A helical minibinder against ribosomal protein mS41

The site on the small ribosomal subunit protein mS41 of Allomyces macrogynus posed a problem of charge and shape. Its helices and loops were rich in arginine and lysine, whose long, flexible side chains end in a positive charge and are costly to take out of water. A binder had to accommodate those groups while fitting the few nonpolar residues among them. All structures and binding effects described here were computed, so however plausible they seem, they are predictions and not measurements.

Target sequence: MIPALRLGARQFSTSVAAAAQVARPVPPPKGDVKDVKSFLYQIGRNMEPLASKIPSWDAMFTMDTHALKSLGLNPRQRKYLLLWAERYRQGRELRVIKNSGKRK

Starting binder, 68 residues: SRIRELREMILYHEDELIDFQLDVDEFIEDNPGMSSGAMRRFKRMAARRIARMRGIIRTLQRMLAALQ

Structure prediction before any mutation:
């Protein structure tokens, strides 16, 4: 009945994290993205200071939300990082996803 | 141009959707003591809002496709 909706919702939070632990390769840094710090700088939302908490490029692409929580990232930081890690694996260029100032 | 305008509108609404999803995740984590019934009602409301926002994005994407 609604398998696509169910699958889509779980891809972002649950099944993607599990797949990333096992099936998701770590993409090589390319172009203007040289390391964790530059990755976090380019996705914006004040993510760059978190570079000190993330141990390595490989860790950034293999850690799940539970591991990121234990490093001290809040839910917004974790979801935004995992979103961009997946987009980068898919070959998308990094950009800032604009926060229109409607923060609650 | 019209195409540029539609692309910017799609990006704006995609960003709003992501921001709302982040708010939902934060609310769930910040309220572990909420009753299961209250949490189910919140998640249902959030899912409905997410579906409406996705509908807006799909409409804009169809409009963009019609110009290309």
């Amino acid at each position: 009945m609604i398998p696509a909706l169910r699958l889509g919702a779980r891809q972002f939070s649950t099944s993607v994290a599990a797949a990333a632990q096992v099936a998701r390769p770590v993409p090589p840094p390319k172009g203007d993205v040289k390391d964790v710090k530059s990755f976090l700088y380019q996705i914006g939302r004040n993510m760059e200071p978190l570079a000190s908490k993330i141990p390595s490029w490989d860790a950034m692409f293999t850690m799940d939300t539970h591991a990121l929580k234990s490093l001290g990232l809040n839910p917004r930081q974790r979801k935004y990082l995992l979103l961009w890690a997946e987009r980068y694996r898919q070959g998308r260029e990094l950009r800032v996803i604009k926060n229109s100032g409607k923060r609650k | 141009s019209r195409i540029r305008e539609l692309r910017e509108m799609i990006l704006y609404h995609e960003d709003e959707l992501i921001d709302f999803q982040l708010d939902v995740d934060e609310f769930i984590e910040d309220n572990p003591g909420m009753s299961s019934g209250a949490m189910r009602r919140f998640k249902r409301m959030a899912a409905r809002r997410i579906a409406r926002m996705r509908g807006i994005i799909r409409t804009l994407q169809r409009m963009l496709a019609a110009l290309q």

The starting binder had no well-defined position on the target. A script chose the replacements, all in the binder's first helix, and each mutant was compared with the parent, meaning the best design up to that point.

1. Leucine in place of Tyr12, together with tyrosine in place of Phe20, was predicted to be tolerated, with no real gain or loss. The pair removed an aromatic ring at one position and added a hydroxyl at the other. Neither parent nor mutant settled into a dependable placement, so there were no contacts to interpret. The starting design remained the parent.

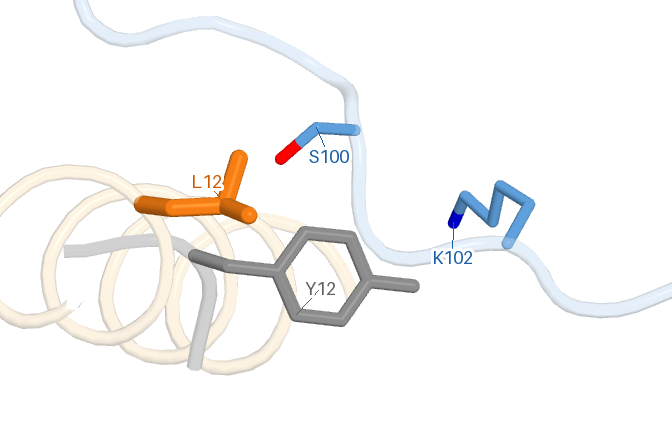
Leucine in place of binder Tyr12 near target Ser100 and Lys102, with the old side chain in gray, the new one in orange and target residues in blue. Throughout, dashed lines are the polar contacts of just the one model drawn; the discussion ignores those that don't recur across predictions.

2. Leucine in place of Asp15 gave a poorer predicted binder. The placement was uncertain both before and after, so no specific interaction could account for the drop. Losing a carboxylate may have weakened the general attraction to a basic surface. The binder kept Asp15.

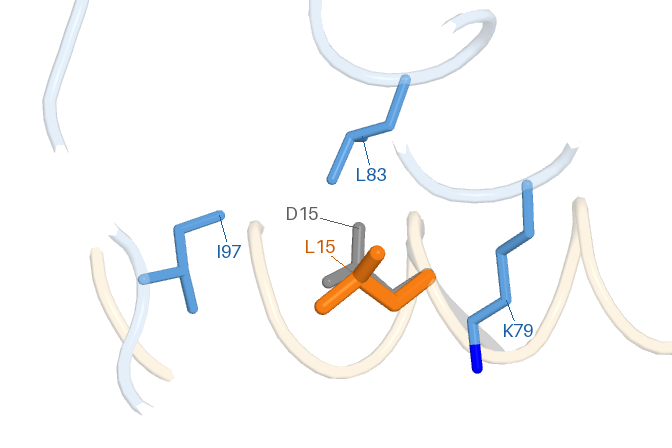
Leucine in place of binder Asp15, with target Lys79, Leu83 and Ile97 and the old binder superimposed on the new pose.

3. With asparagine in place of Asp19, predicted affinity increased. The binder now took up a defined position, in which its Asn19 hydrogen-bonded to target Arg45 and to the backbone of target Lys98. Aspartate and asparagine are nearly the same size, but the amide can donate hydrogen bonds as well as accept them. That ability probably suited a spot where an arginine lay beside exposed loop backbone. This mutant became the parent.

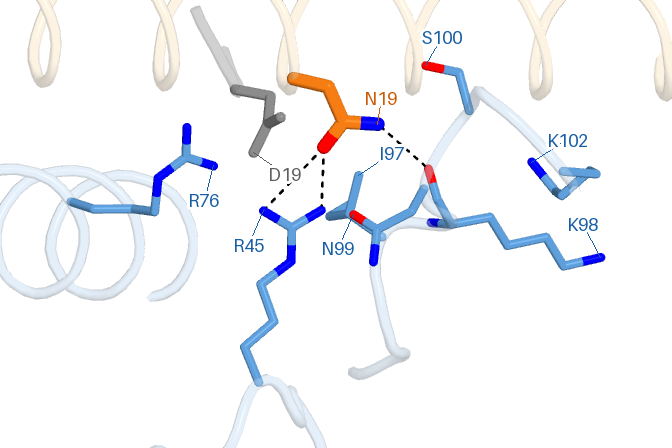
Asparagine in place of binder Asp19, with target Arg45, Arg76 and loop residues including Lys98 and Ser100.

4. Isoleucine in place of Glu14 left predicted affinity essentially unchanged. The binder's glutamate had formed a salt bridge with target Arg92, whereas the isoleucine only grazed target Arg95. The ion pair apparently contributed little in this parent, as is common when both charges can be well solvated by water. The replacement was not carried forward.

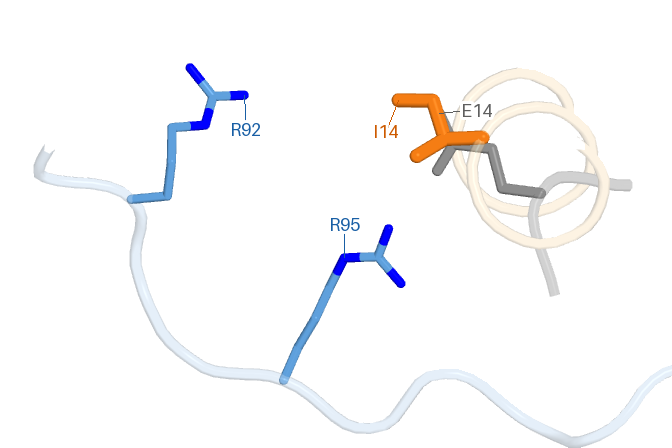
Isoleucine in place of binder Glu14, beside target Arg92 and Arg95.

5. Tyrosine in place of Leu22 was predicted to be severely damaging. The binder's leucine had rested against Arg76, Lys79 and Tyr80 in a target helix, where an aromatic ring and the hydrocarbon stems of basic side chains could offer a nonpolar seat. With tyrosine, the binder no longer docked in any reliable way. The larger, rigid side chain was probably too much for that space. Leu22 stayed.

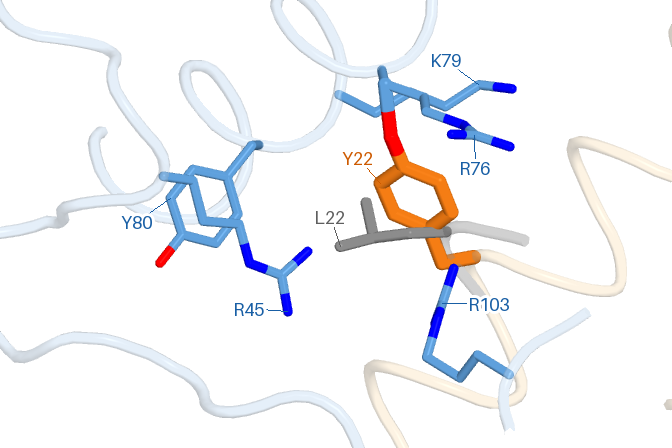
Tyrosine in place of binder Leu22, among target residues including Arg76, Lys79 and Tyr80.

6. The mutant with alanine in place of Glu26 was neither a better nor a poorer predicted binder. A salt bridge to target Arg76 gave way to simple packing against the same residue. The binder also shifted, losing the bridge from its Glu14 to target Arg92, the hydrogen bond from its Asp15 to the backbone of target Lys98, and the contact of its Glu16 with target Ser100. The contacts did not explain why these losses cost so little. The parent was retained.

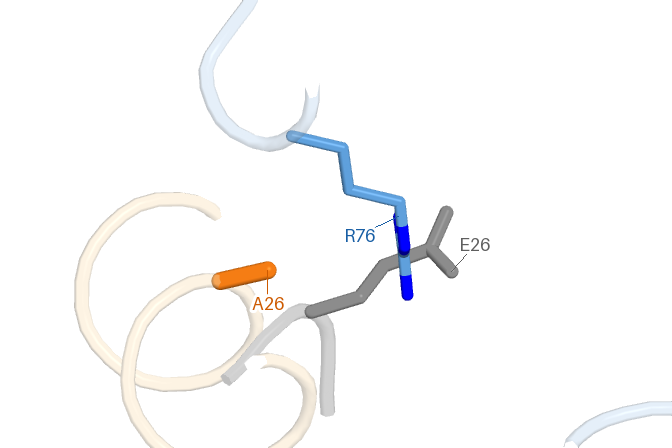
Alanine in place of binder Glu26, next to target Arg76.

7. Valine in place of Ile18 produced a much better predicted binder. Both side chains lay against target Leu83 and Ile97, a nonpolar patch where a helix and a loop came together. Elsewhere, binder Asp15 lost its hydrogen bond to the backbone of target Lys98, and binder Glu16 stopped packing against target Ser100. These changes offered no evident reason for so large a gain. Valine is one carbon smaller and may have let the helix sit more comfortably on the same patch. The mutant, carrying Val18 and Asn19, became the parent.

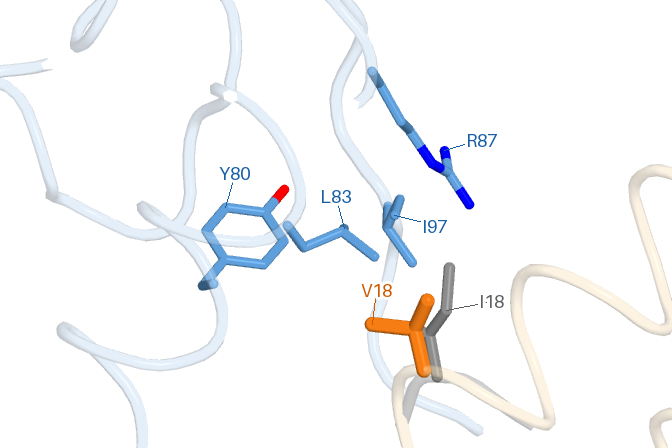
Valine in place of binder Ile18, with target Tyr80, Leu83, Arg87 and Ile97.

8. Predicted affinity decreased sharply with asparagine in place of Asp15. In the parent, this binder aspartate made a salt bridge with target Arg95 and lay against target Ile97; the mutant had no trustworthy docking position. Since the amide kept the size and removed the charge, the charge was probably what mattered, consistent with the earlier leucine result. The same exchange had been favorable at binder position 19, so its effect depended on the immediate neighbors. Asp15 was kept.

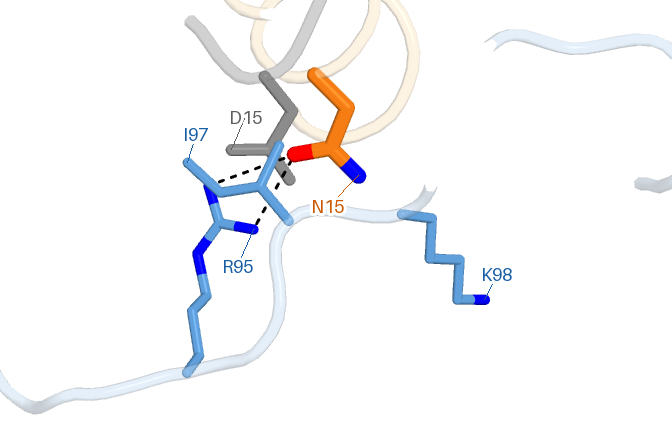
Asparagine in place of binder Asp15, near target Arg95, Ile97 and Lys98.

9. Histidine in place of Glu26 was predicted to be strongly damaging. The binder's glutamate had both packed against target Arg76 and paired with its charge. Histidine preserved the packing but offered a hydrogen bond instead of the salt bridge. Lost charge alone was a doubtful explanation, because alanine had been tolerated here, albeit in an earlier parent. The imidazole ring may have fitted awkwardly against the arginine. The parent did not change.

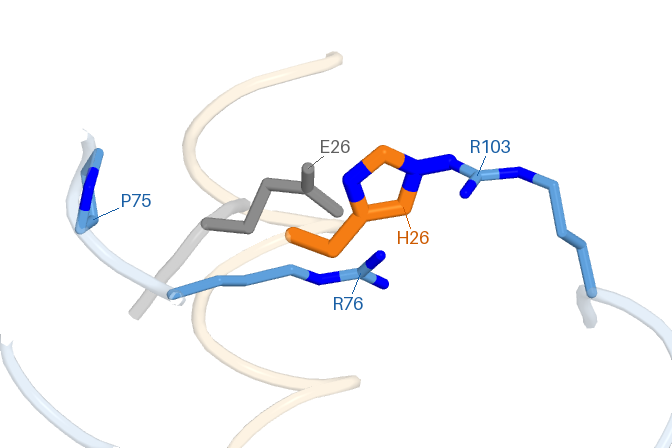
Histidine in place of binder Glu26, with target Pro75, Arg76 and Arg103.

10. Tryptophan in place of Asn19 made a far poorer predicted binder. The parent's hydrogen bonds to target Arg45 and the backbone of target Lys98 could no longer be assigned, as the whole placement became uncertain. An indole is much bulkier than an amide and has no oxygen to offer an arginine, so it was probably mismatched in both size and bonding. Asn19 remained.

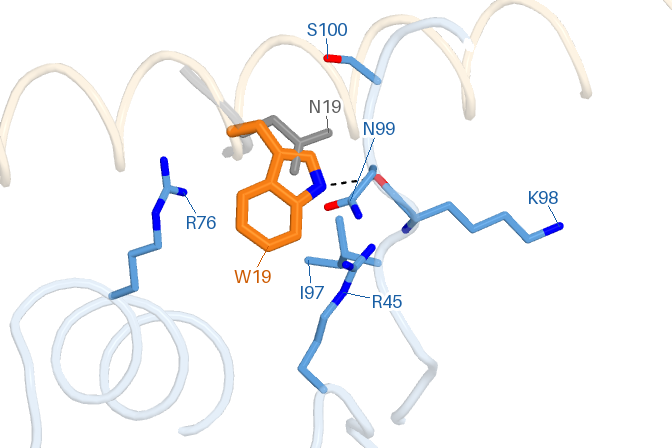
Tryptophan in place of binder Asn19, with target Arg45, Arg76 and the loop from Ile97 to Ser100.

11. Glutamine in place of Val18, combined with phenylalanine in place of Leu22, caused a large decrease in predicted affinity. The glutamine still met target Leu83 and Ile97, while the phenylalanine kept target Lys79 and Tyr80 but lost Arg76. The binder shifted, its Asp15 regaining a hydrogen bond to the backbone of target Lys98 and its Glu26 ceasing to pack against target Arg76. A polar amide on a nonpolar patch could have been costly, as could another aromatic ring at binder position 22. The effects could not be separated, and neither replacement was kept.

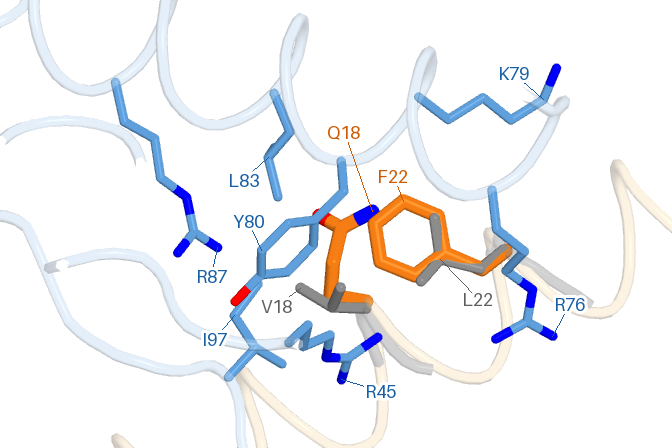
Glutamine in place of binder Val18 and phenylalanine in place of Leu22, with target residues including Lys79, Tyr80, Leu83 and Ile97 and the old binder superimposed on the new pose.

12. Isoleucine in place of Leu11, together with valine in place of Leu22, was predicted to be advantageous. Binder position 11 stayed peripheral: leucine had brushed target Arg92 and Arg95, and isoleucine brushed only Arg95. Binder Val22 kept the leucine's partners, target Arg76, Lys79 and Tyr80. New contacts appeared in between, with target Arg87 gaining a backbone hydrogen bond with binder Glu14 and a salt bridge with binder Asp15, and binder Gln21 reaching target Leu83. A shorter side chain at position 22 may have allowed a closer approach, but neither replacement was tested alone. Both were carried into the new parent.

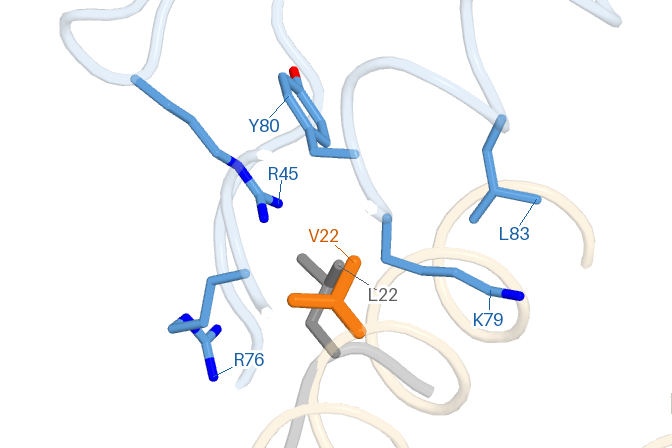
Valine in place of binder Leu22, with target Arg45, Arg76, Lys79, Tyr80 and Leu83.

13. With aspartate in place of Asn19, restoring the starting residue, predicted affinity decreased steeply. In this parent the binder's asparagine hydrogen-bonded to target Arg45, Ser100 and the backbone of Lys98, and lay against target Asn99. The aspartate mutant lost its defined placement despite keeping the other adopted replacements. This supported the inference that the loop needed a hydrogen-bond donor here, even with an arginine close by. The parent stood.

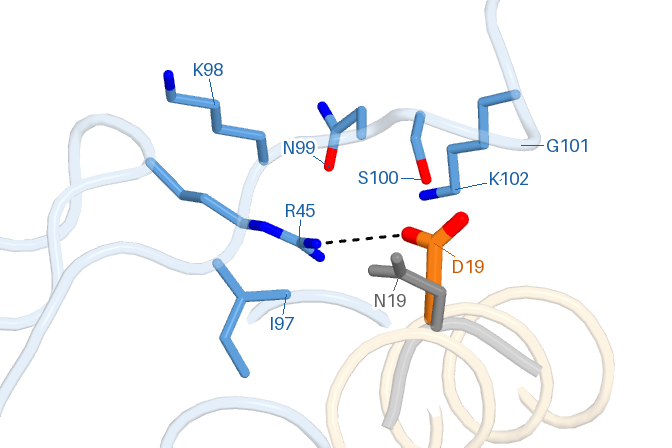
Aspartate in place of binder Asn19, with target Arg45 and the loop from Ile97 to Lys102.

14. The mutant with isoleucine in place of Glu14 and asparagine in place of Glu29 was a much poorer predicted binder. Binder Glu14 had made a backbone hydrogen bond with target Arg87 and a salt bridge with target Arg92. Binder Glu29 had paired with target Lys69 and Arg78 while resting on Pro75. The mutant docked differently, with its isoleucine against target Glu86 and Arg87 and its asparagine packed against and hydrogen-bonded to target His66. Removing charge from both ends of the interface may have unmoored the helix, although neither replacement could be blamed alone. Both were dropped.

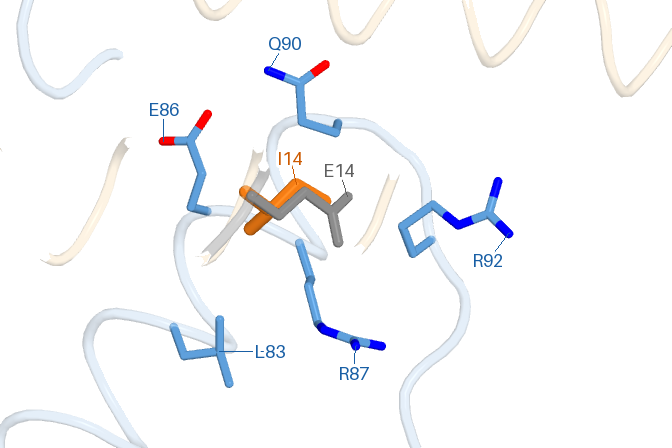
Isoleucine in place of binder Glu14, with target residues including Glu86, Arg87 and Arg92 and the old binder superimposed on the new pose.

15. Serine in place of Glu16 was predicted to be tolerated, without improvement. The binder's glutamate had hydrogen-bonded to target Ser100, and the shorter serine made no lasting contact with the target. That bond was evidently dispensable, perhaps because water could substitute for it. The parent kept Glu16.

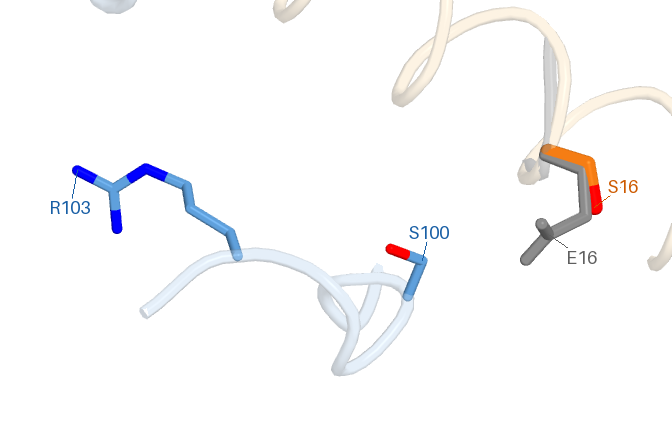
Serine in place of binder Glu16, near target Ser100 and Arg103.

16. A large decrease in predicted affinity followed from threonine in place of Asn19. The binder's threonine still hydrogen-bonded to target Arg45, but the links to target Lys98, Asn99 and Ser100 were gone. A hydroxyl can donate a hydrogen bond, so being a donor was not sufficient. The reach and geometry of the amide were probably needed to engage the arginine and the loop together. Asn19 was retained.

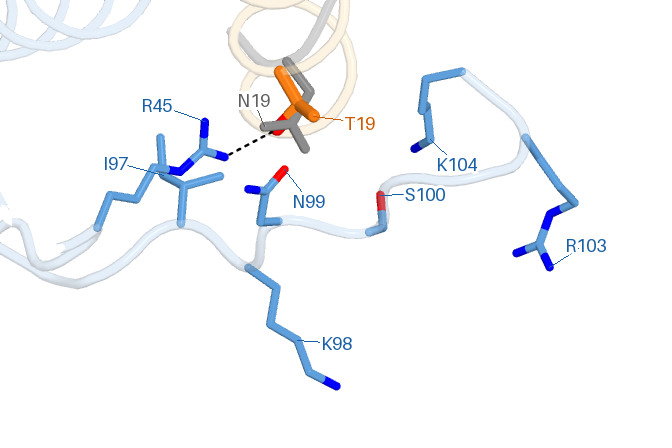
Threonine in place of binder Asn19, with target residues including Arg45, Lys98, Asn99 and Ser100.

17. Tyrosine in place of Glu29 made no appreciable difference to predicted affinity. The ring kept the contact with target Pro75 but gave up the salt bridges to target Lys69 and Arg78. Binder Asp25 also lost its bridge to target Lys79, and binder Glu26 its contact with Pro75. Aromatic rings often stack well on proline, which may have compensated, or these ion pairs may have been worth little. The replacement was not adopted.

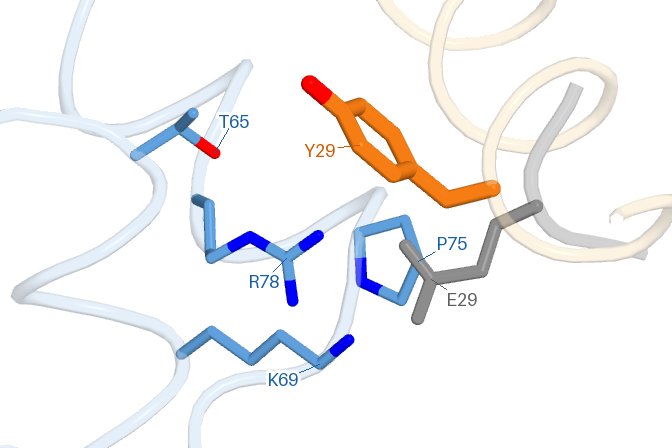
Tyrosine in place of binder Glu29, with target Thr65, Lys69, Pro75 and Arg78.

18. Glutamine in place of Glu16, along with arginine in place of Glu29, was predicted to be highly damaging. The binder adopted a different orientation. Its Gln16 had no persistent partner, where the glutamate had bonded to target Ser100, and its Arg29 lay against target His66 instead of Lys69, Pro75 and Arg78. Because serine had been tolerated at binder position 16, repulsion between the new arginine and the basic target residues was the likelier cause, though it was not tested separately. The parent was unchanged.

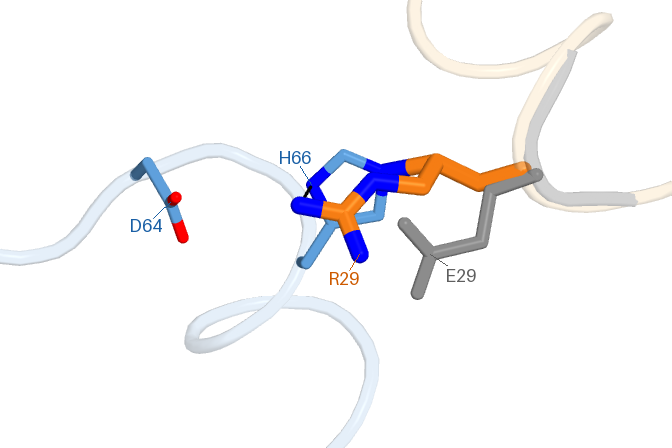
Arginine in place of binder Glu29, with target Asp64 and His66 and the old binder superimposed on the new pose.

The best design overall was mutant 12, a far better predicted binder than the start, with a confidently modelled interface. It carried isoleucine in place of Leu11, valine in place of Ile18, asparagine in place of Asp19 and valine in place of Leu22.

Final binder: SRIRELREMIIYHEDELVNFQVDVDEFIEDNPGMSSGAMRRFKRMAARRIARMRGIIRTLQRMLAALQ

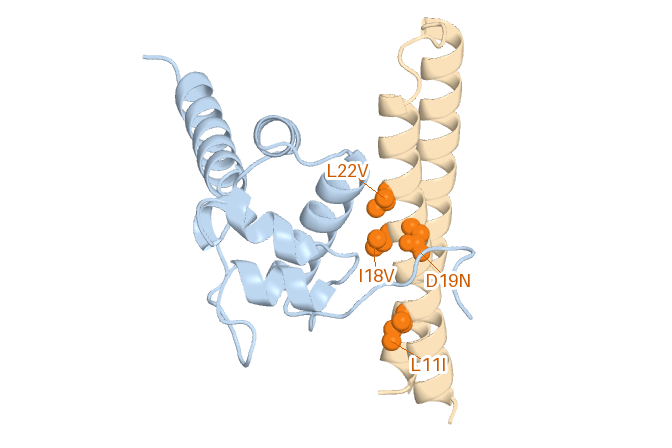
The whole final complex, with the target in pale blue, the binder in pale orange and the side chains that differ from the start as orange spheres.

The predictions favored a helix with a compact nonpolar center, a well-placed amide and an acidic border. Valine at binder position 18 suited target Tyr80, Leu83 and Ile97. A small aliphatic residue at position 22 suited target Arg76, Lys79 and Tyr80, although valine's advantage over leucine was seen only alongside Ile11. Position 19 called for asparagine, linking target Arg45 to the loop from Lys98 to Ser100, and position 15 for aspartate, facing target Arg87 and Arg95.

The other acids appeared less critical. Binder Glu14, Glu16, Glu26 and Glu29 could each be exchanged singly for a suitable neutral residue at little predicted cost in the parent tested. Binder Asp23 and Asp25 paired with target Arg76 and Lys79, respectively, but were never varied. The predictions argued against aspartate, threonine or tryptophan at binder position 19, loss of the charge at 15, aromatic bulk at 22 and histidine at 26. On the weaker evidence of paired replacements, they also disfavored glutamine at 18, a positive charge at 29 and stripping acids from both ends of the interface at once.